Q: The target is the HTH-type transcriptional regulator MhqR from Spirochaetota, or possibly one domain of it.

Target sequence: MDCRTISQDIIAAFRLKRILFGTFDSSELNHGLNRTCERILMMIWHHGTYAMNELSYDAGLEKGSLTSVIDILEKRGFVSRTRSGTDRRSYLLSATDAGSRLAGRIDTLFITHLEHILAALDEEDRKQFGSAAAIFADCSRKLGS

Starting minibinder: VSESELILYYLLQFLYYRDDDDFRRWLRRRGEDDPDDEEAEAAFIIDVLARFPRFYPSVLERQ

Folding the sequences together gives this model.
């Protein structure tokens, strides 16, 4: 096995999401939110509290695009802006009660869909899948440090 | 649900929200424009994965 095969395996694993989630549909729950707004809501909800500049970097969105998304989410009552304890140029973003309820329902739909798809795998394959995910998470921490 | 299965769920959720345009935007920020470059795609994926811990539920890290 050579390094080219390892690189191709990484790319294939990254693209697996299309196979697993090509039929996933959360539109019944998130009425009126496009995919980007939904993604940003889920990122804020998982993180707890998000500094605006950090979210722009982590989401890969230009600051103007992120501001537009946050304006939509705030107008819909899903996200709130508060002043940072570190002053200057930062607002802290967090999900409201309504945003958290929506995000929680989307999260449950996601997990339920994944469990349904993974039910086709036997116990050994599910264990291998979980182990691979843990290895990716560990490597991600090391790469991001 | 084991910790490994929880990590799997959130890794796949994190990847679900990435789209094909993310790679092209990443290339443009680097002054590149070849979406068929496999070495560049692998570097992009590594950059994406390095950001995953920030997406990982912070509730567990706050405890």
């Amino acid at each position: 096995m050579d390094c080219r095969t390892i690189s191709q395996d990484i790319i294939a694993a990254f693209r697996l999401k299309r196979i697993l989630f090509g039929t996933f549909d959360s539109s019944e729950l998130n009425h009126g939110l496009n995919r980007t707004c939904e993604r940003i809501l889920m990122m804020i909800w998982h993180h707890g509290t998000y500094a605006m500049n950090e979210l722009s970097y982590d989401a890969g969105l230009e600051k103007g695009s992120l501001t537009s998304v946050i304006d939509i989410l705030e107008k819909r009552g899903f996200v709130s802006r508060t002043r940072s304890g570190t002053d200057r140029r930062s607002y802290l973003l967090s999900a409201t009660d309504a945003g958290s309820r929506l995000a929680g329902r989307i999260d449950t739909l996601f997990i339920t869909h994944l469990e349904h798809i993974l039910a086709a795998l036997d116990e050994e394959d599910r264990k291998q899948f979980g182990s691979a995910a843990a290895i990716f998470a560990d490597c991600s921490r090391k790469l991001g440090s | 649900v084991s910790e490994s299965e929880l990590i799997l769920y959130y890794l796949l959720q994190f990847l679900y929200y990435r789209d094909d345009d993310d790679f092209r935007r990443w290339l443009r920020r680097r002054g590149e424009d070849d979406p068929d470059d496999e070495e560049a795609e692998a570097a992009f994926i590594i950059d994406v994965l390095a950001r995953f811990p920030r997406f990982y539920p912070s509730v567990l890290e706050r405890q």

A: All structures and binding outcomes here are computational predictions, and none has been measured.

Q: What comes of V to A at position 48, in the binder's third helix?

A: The edit is computed to be neutral, so the baseline stands. V48 only grazes target F14, and alanine makes no lasting contact, so there is probably little to lose. Elsewhere, binder D20 gains a salt bridge to target R18, while binder I45 loses touch with target I11.

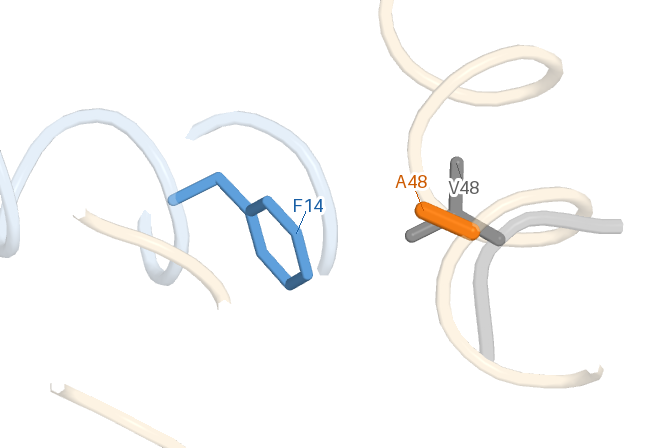
V to A at position 48 beside target F14, with the old side chain gray, the new one orange and target residues blue. These views use one predicted model apiece and draw its polar contacts as dashes; some don't hold up in repeat predictions, and the text doesn't count them.

Q: And E to D at position 41, in the same helix?

A: It is computed to be unfavorable and is dropped. E41 lies against target I11 and forms a salt bridge with target R15. The aspartate variant cannot be placed reliably. Aspartate keeps the charge but is one carbon shorter, so reach may matter.

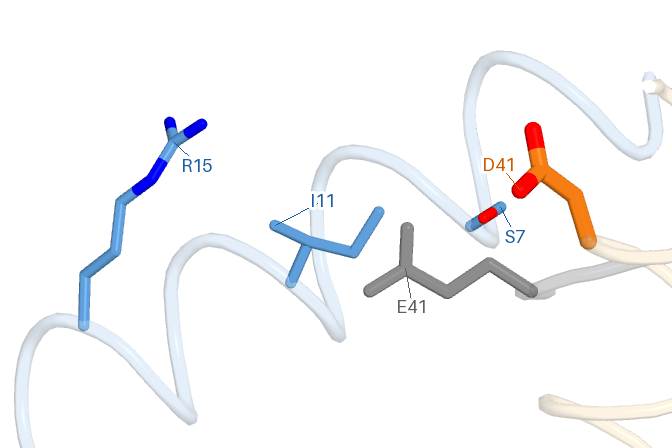
E to D at position 41, with target S7, I11 and R15.

Q: What about Q to Y at position 13, in the first helix?

A: Tyrosine is computed to be unfavorable, leaving the baseline unchanged. Q13 hydrogen-bonds to target H46 and D107 and rests against H46 and F110. The variant has no trustworthy bound model, but a bulky ring plausibly cannot reproduce the slim amide's bonding.

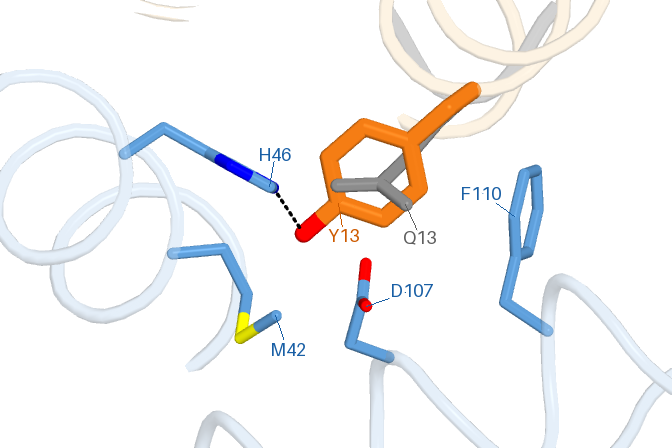
Q to Y at position 13, with target M42, H46, D107 and F110.

Q: How does R to L at position 18 fare, in the loop after that helix?

A: It is computed to make little difference and is not kept. Binder R18 touches target F14, hydrogen-bonds to the backbone of target D58 and sits near the like-charged target R39. Leucine retains only a main-chain hydrogen bond to target K17, so lost contacts and relieved repulsion may cancel.

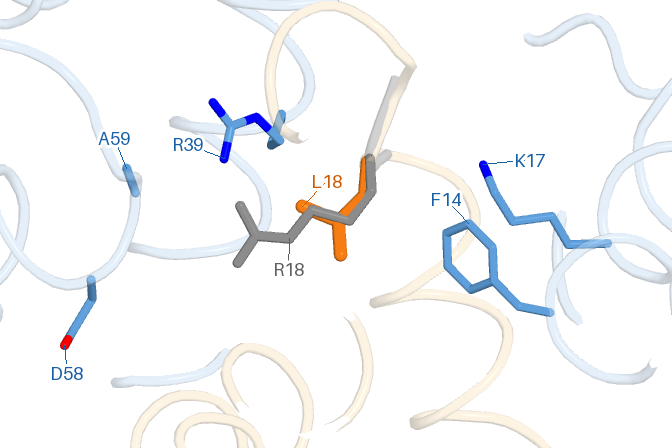
R to L at position 18, with target F14, K17, R39, D58 and A59.

Q: What does I to M at position 7 do, early in the first helix?

A: The computed effect is neutral, and isoleucine stays. I7 rests on target A133 and A134, while methionine reaches A134 and A137. This looks like an even trade of nonpolar contacts.

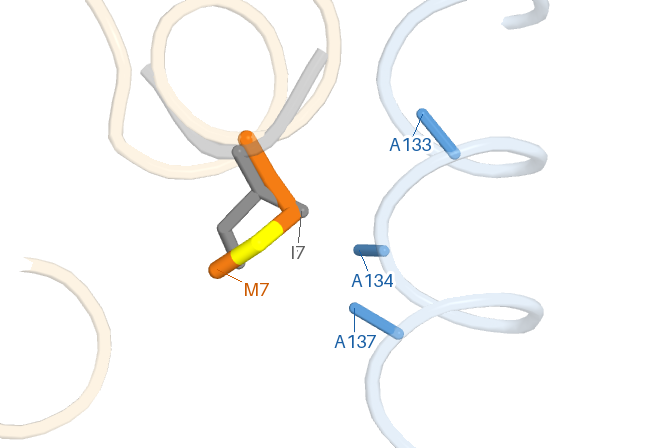
I to M at position 7, with target A133, A134 and A137.

Q: And Y to H at position 17, at that helix's other end?

A: This edit is computed to be unfavorable and is set aside. Y17 lies against target R35, E38, R39 and M42 and hydrogen-bonds to E38. The histidine variant's placement is uncertain; its shorter side chain may be unable to fill the site and reach E38.

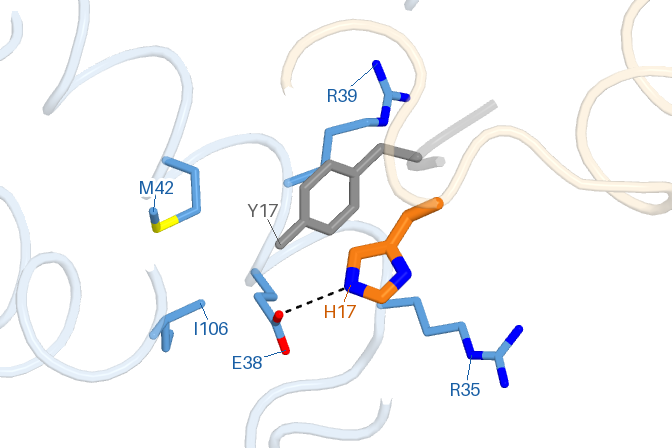
Y to H at position 17, with target R35, E38, R39, M42 and I106.

Q: What follows from R to A at position 25, in the second helix?

A: Alanine is computed to be neutral and is not adopted. It makes no persistent target contact and removes a positive charge near target R39. Binder R18 now leans on R39, and binder D20 pairs with target R18. The repulsion at position 25 apparently costs little.

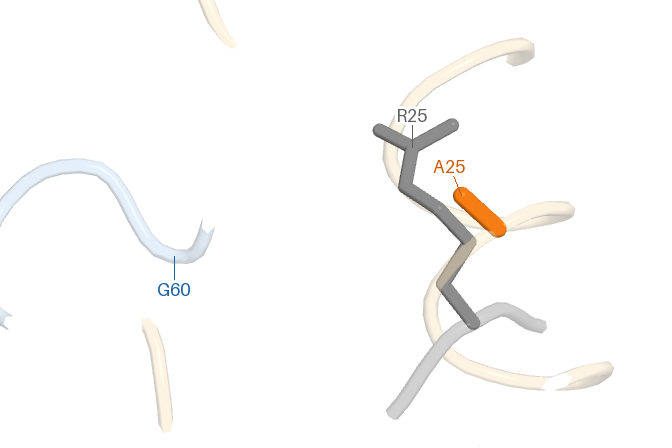
R to A at position 25, with target G60.

Q: Back in the first helix, what about Y to K at position 16?

A: The swap is computed to be unfavorable, so tyrosine remains. Y16 nestles among target F21, F24, F110 and R35. No dependable complex emerges with lysine, which likely suits the site poorly because it brings a positive charge, and no ring, among aromatic residues and an arginine.

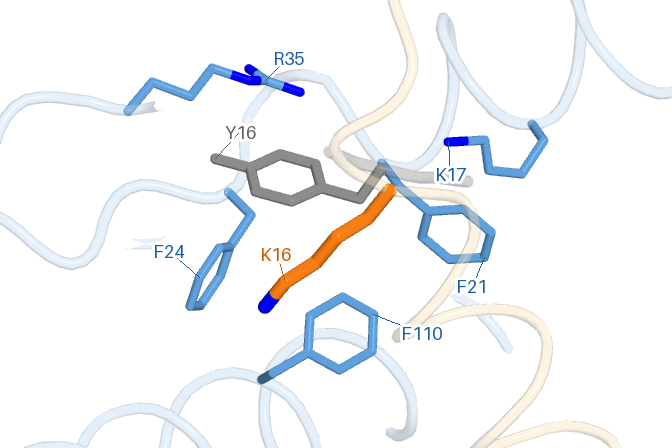
Y to K at position 16, with target K17, F21, F24, R35 and F110.

Q: How about R to Q at position 29, in the second helix?

A: Little change is computed, and the baseline holds. Arginine brushes target G60, and glutamine brushes target E62 instead. Both contacts seem too marginal to matter.

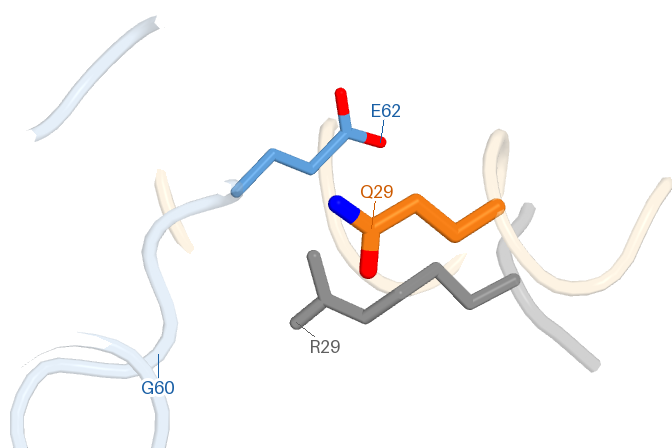
R to Q at position 29, with target G60 and E62.

Q: What happens with P to N at position 57, in the third helix?

A: It is computed to be strongly favorable and becomes the baseline. Proline has no regular target contact and asparagine only skims target R141, which hardly explains the gain. Elsewhere, binder Y9 gains contact with target H46, binder R18 with target R39, and binder R29 with target E62. Binder R54 and F55 stop resting against target D58 and H46, respectively. Proline lacks the backbone NH that helices use for hydrogen bonding, so replacing it may let the helix, and the interface, settle differently.

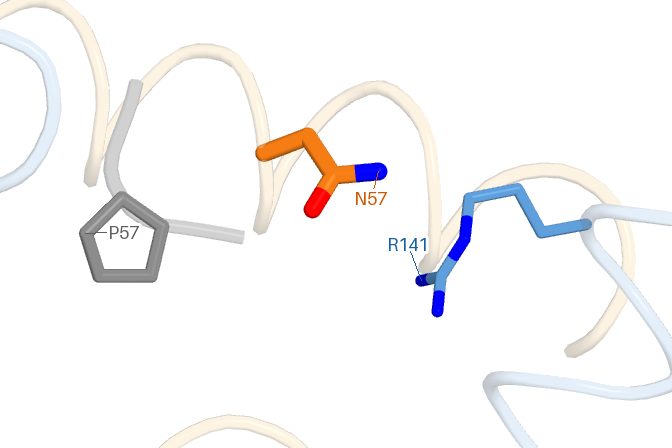
P to N at position 57 near target R141, with the old binder superimposed on the new pose.

Q: On that baseline, what does I to L at position 7 give?

A: Leucine is computed to be favorable and joins N57 in the baseline. Isoleucine here touches target A133, whereas leucine touches A134. That shift alone explains little. Leucine's shape or its greater helix preference may help, though methionine, which also suits helices, is neutral on the starting design.

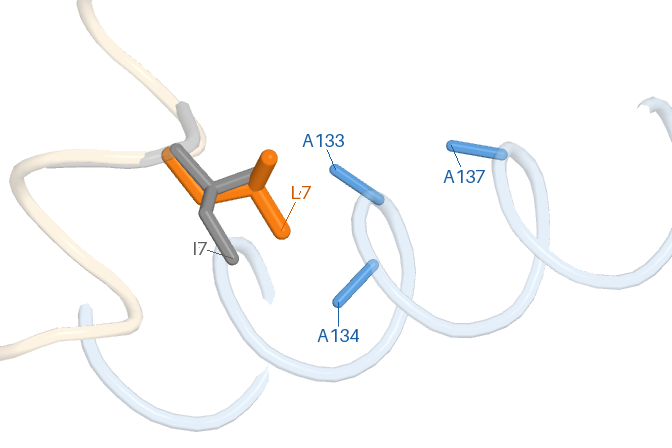
I to L at position 7, with target A133, A134 and A137.

Q: What about Y to F at position 17?

A: The edit is computed to be strongly unfavorable and is discarded. Phenylalanine still lies against target E38, R39 and M42, but loses the hydrogen bond to E38 and the contact with R35. New bonds from binder Y16 and R18 to the target backbone do not compensate. Together with the histidine trial, this suggests the site needs a hydroxyl held at tyrosine's full reach.

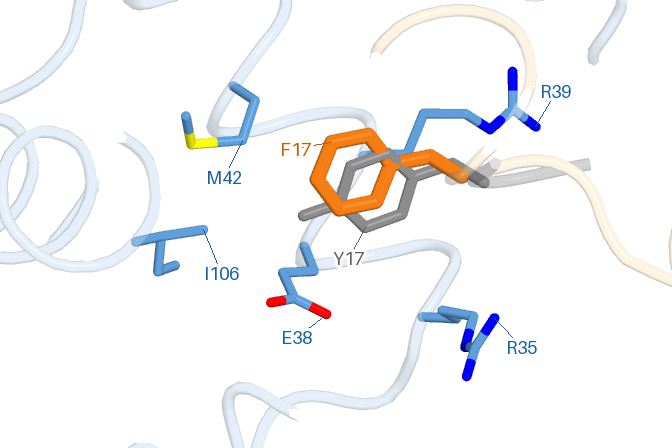
Y to F at position 17, with target R35, E38, R39, M42 and I106.

Q: And Q to E at position 13?

A: Glutamate is computed to be strongly unfavorable, so glutamine stays. E13 keeps the hydrogen bond to target H46 and the contact with F110, but sets a negative charge beside target D107, where glutamine donates a hydrogen bond. Binder Y9 also loses its hold on H46 and D107. With tyrosine also unfavorable, the site appears to want a slender, uncharged donor.

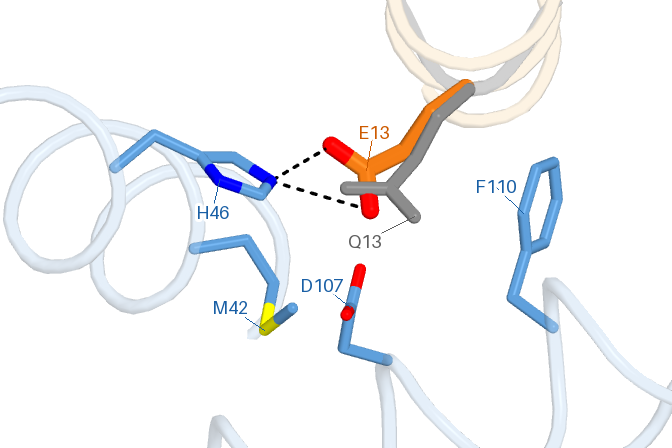
Q to E at position 13, with target M42, H46, D107 and F110.

Q: What is the result of S to K at position 58, in the third helix?

A: It is computed to be unfavorable and is not carried forward. Serine hydrogen-bonds to target H47, while lysine rests against H47 and forms a salt bridge with target E54. Binder V59 and R62 both lose their contacts with H47, so the longer side chain may disturb more than its salt bridge repays.

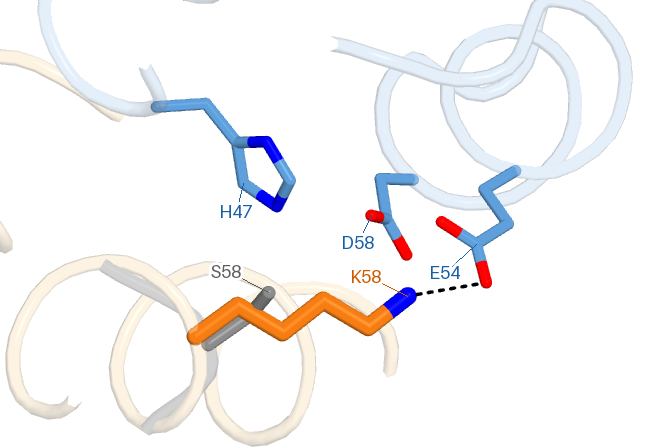
S to K at position 58, with target H47, E54 and D58.

Q: How does R to L at position 18 fare on the current baseline?

A: This time it is computed to be strongly unfavorable, and arginine remains. Binder R18 now lies against target R39 despite their like charges. Leucine gives that up, keeping only the main-chain bond to target K17, and binder Y9 and Q13 lose contacts with target D107. Since the same edit is neutral on the starting design, arginine's value seems to depend on the surrounding pose.

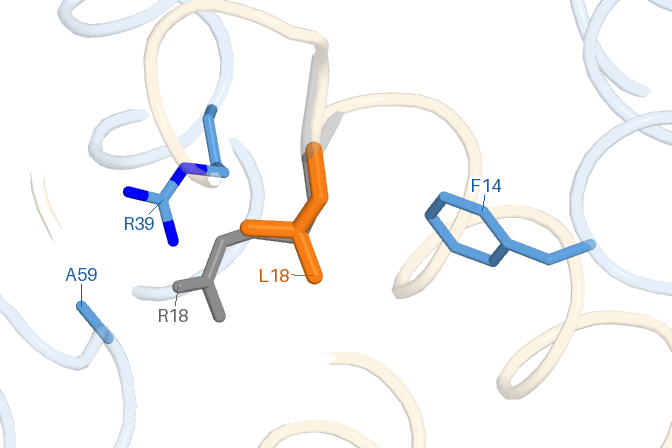
R to L at position 18, with target F14, R39 and A59.

Q: What about L to M at position 49, in the third helix?

A: Methionine is computed to be about equivalent and is not retained. Leucine only just reaches target S140, whereas methionine meets target F136. Binder Y16 gains a bond to the backbone of target F24, and binder Y17 loses contact with target R35, so the changes may offset one another.

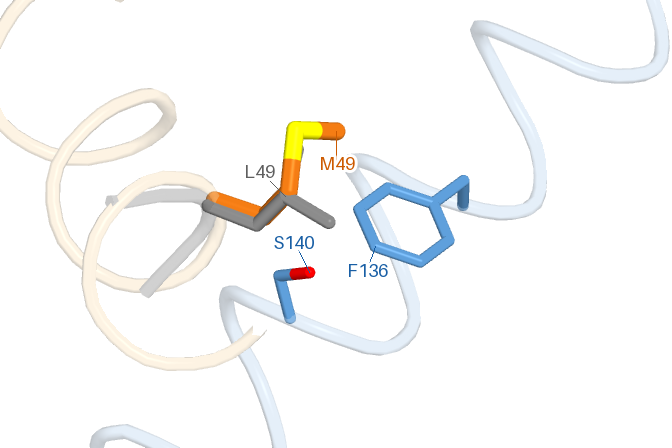
L to M at position 49, with target F136 and S140.

Q: And E to P at position 41?

A: Proline is computed to be unfavorable, and the baseline is unchanged. E41 here forms salt bridges with target R15 and R18, while proline makes no lasting contact. Binder Q13 also loses its bond to target D107. Considering aspartate too, both charge and length probably count.

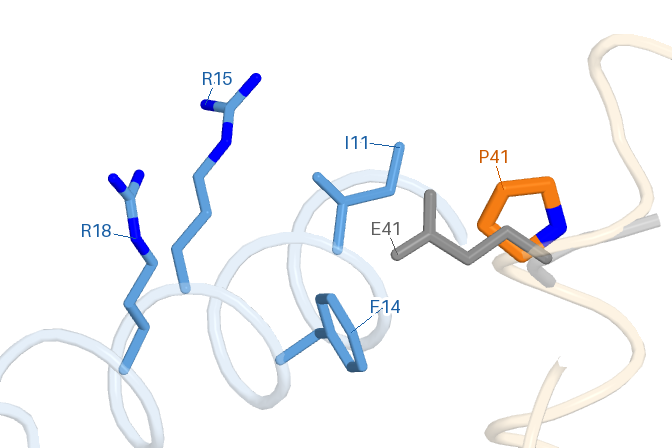
E to P at position 41, with target I11, F14, R15 and R18.

Q: Which design is best overall?

A: The one carrying P to N at position 57 and I to L at position 7. It is computed to be far more favorable than the start, with a confidently predicted interface.

Final sequence: VSESELLLYYLLQFLYYRDDDDFRRWLRRRGEDDPDDEEAEAAFIIDVLARFPRFYNSVLERQ

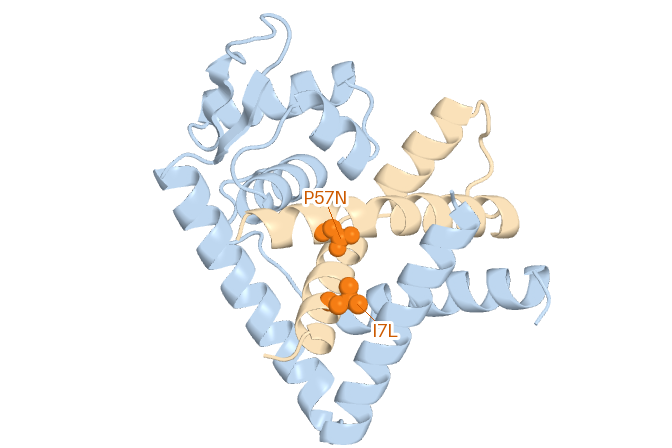
The whole final complex, with the target pale blue, the binder pale orange and side chains that differ from the start as orange spheres.

Q: What does this target want from a binder?

A: The predictions favor a first helix anchored by Q13, Y16 and Y17. Position 13 suits a neutral amide bonding to target H46 and D107. Position 16 suits an aromatic ring among target F21, F24 and F110, and position 17 a tyrosine whose hydroxyl reaches target E38. Leucine is preferred at position 7, against target A134. In the final design, the loop also needs its arginine at position 18.

In the third helix, the predictions favor glutamate at position 41, facing target R15 and R18, a small hydrogen-bonding serine at 58 beside target H47, and asparagine over proline at 57. Binder positions 25, 29, 48 and 49 tolerate the edits tried.

The changes to avoid, by these predictions, are an acid or bulky ring at 13, lysine at 16 or 58, loss of the tyrosine hydroxyl at 17, and a shortened or uncharged side chain at 41.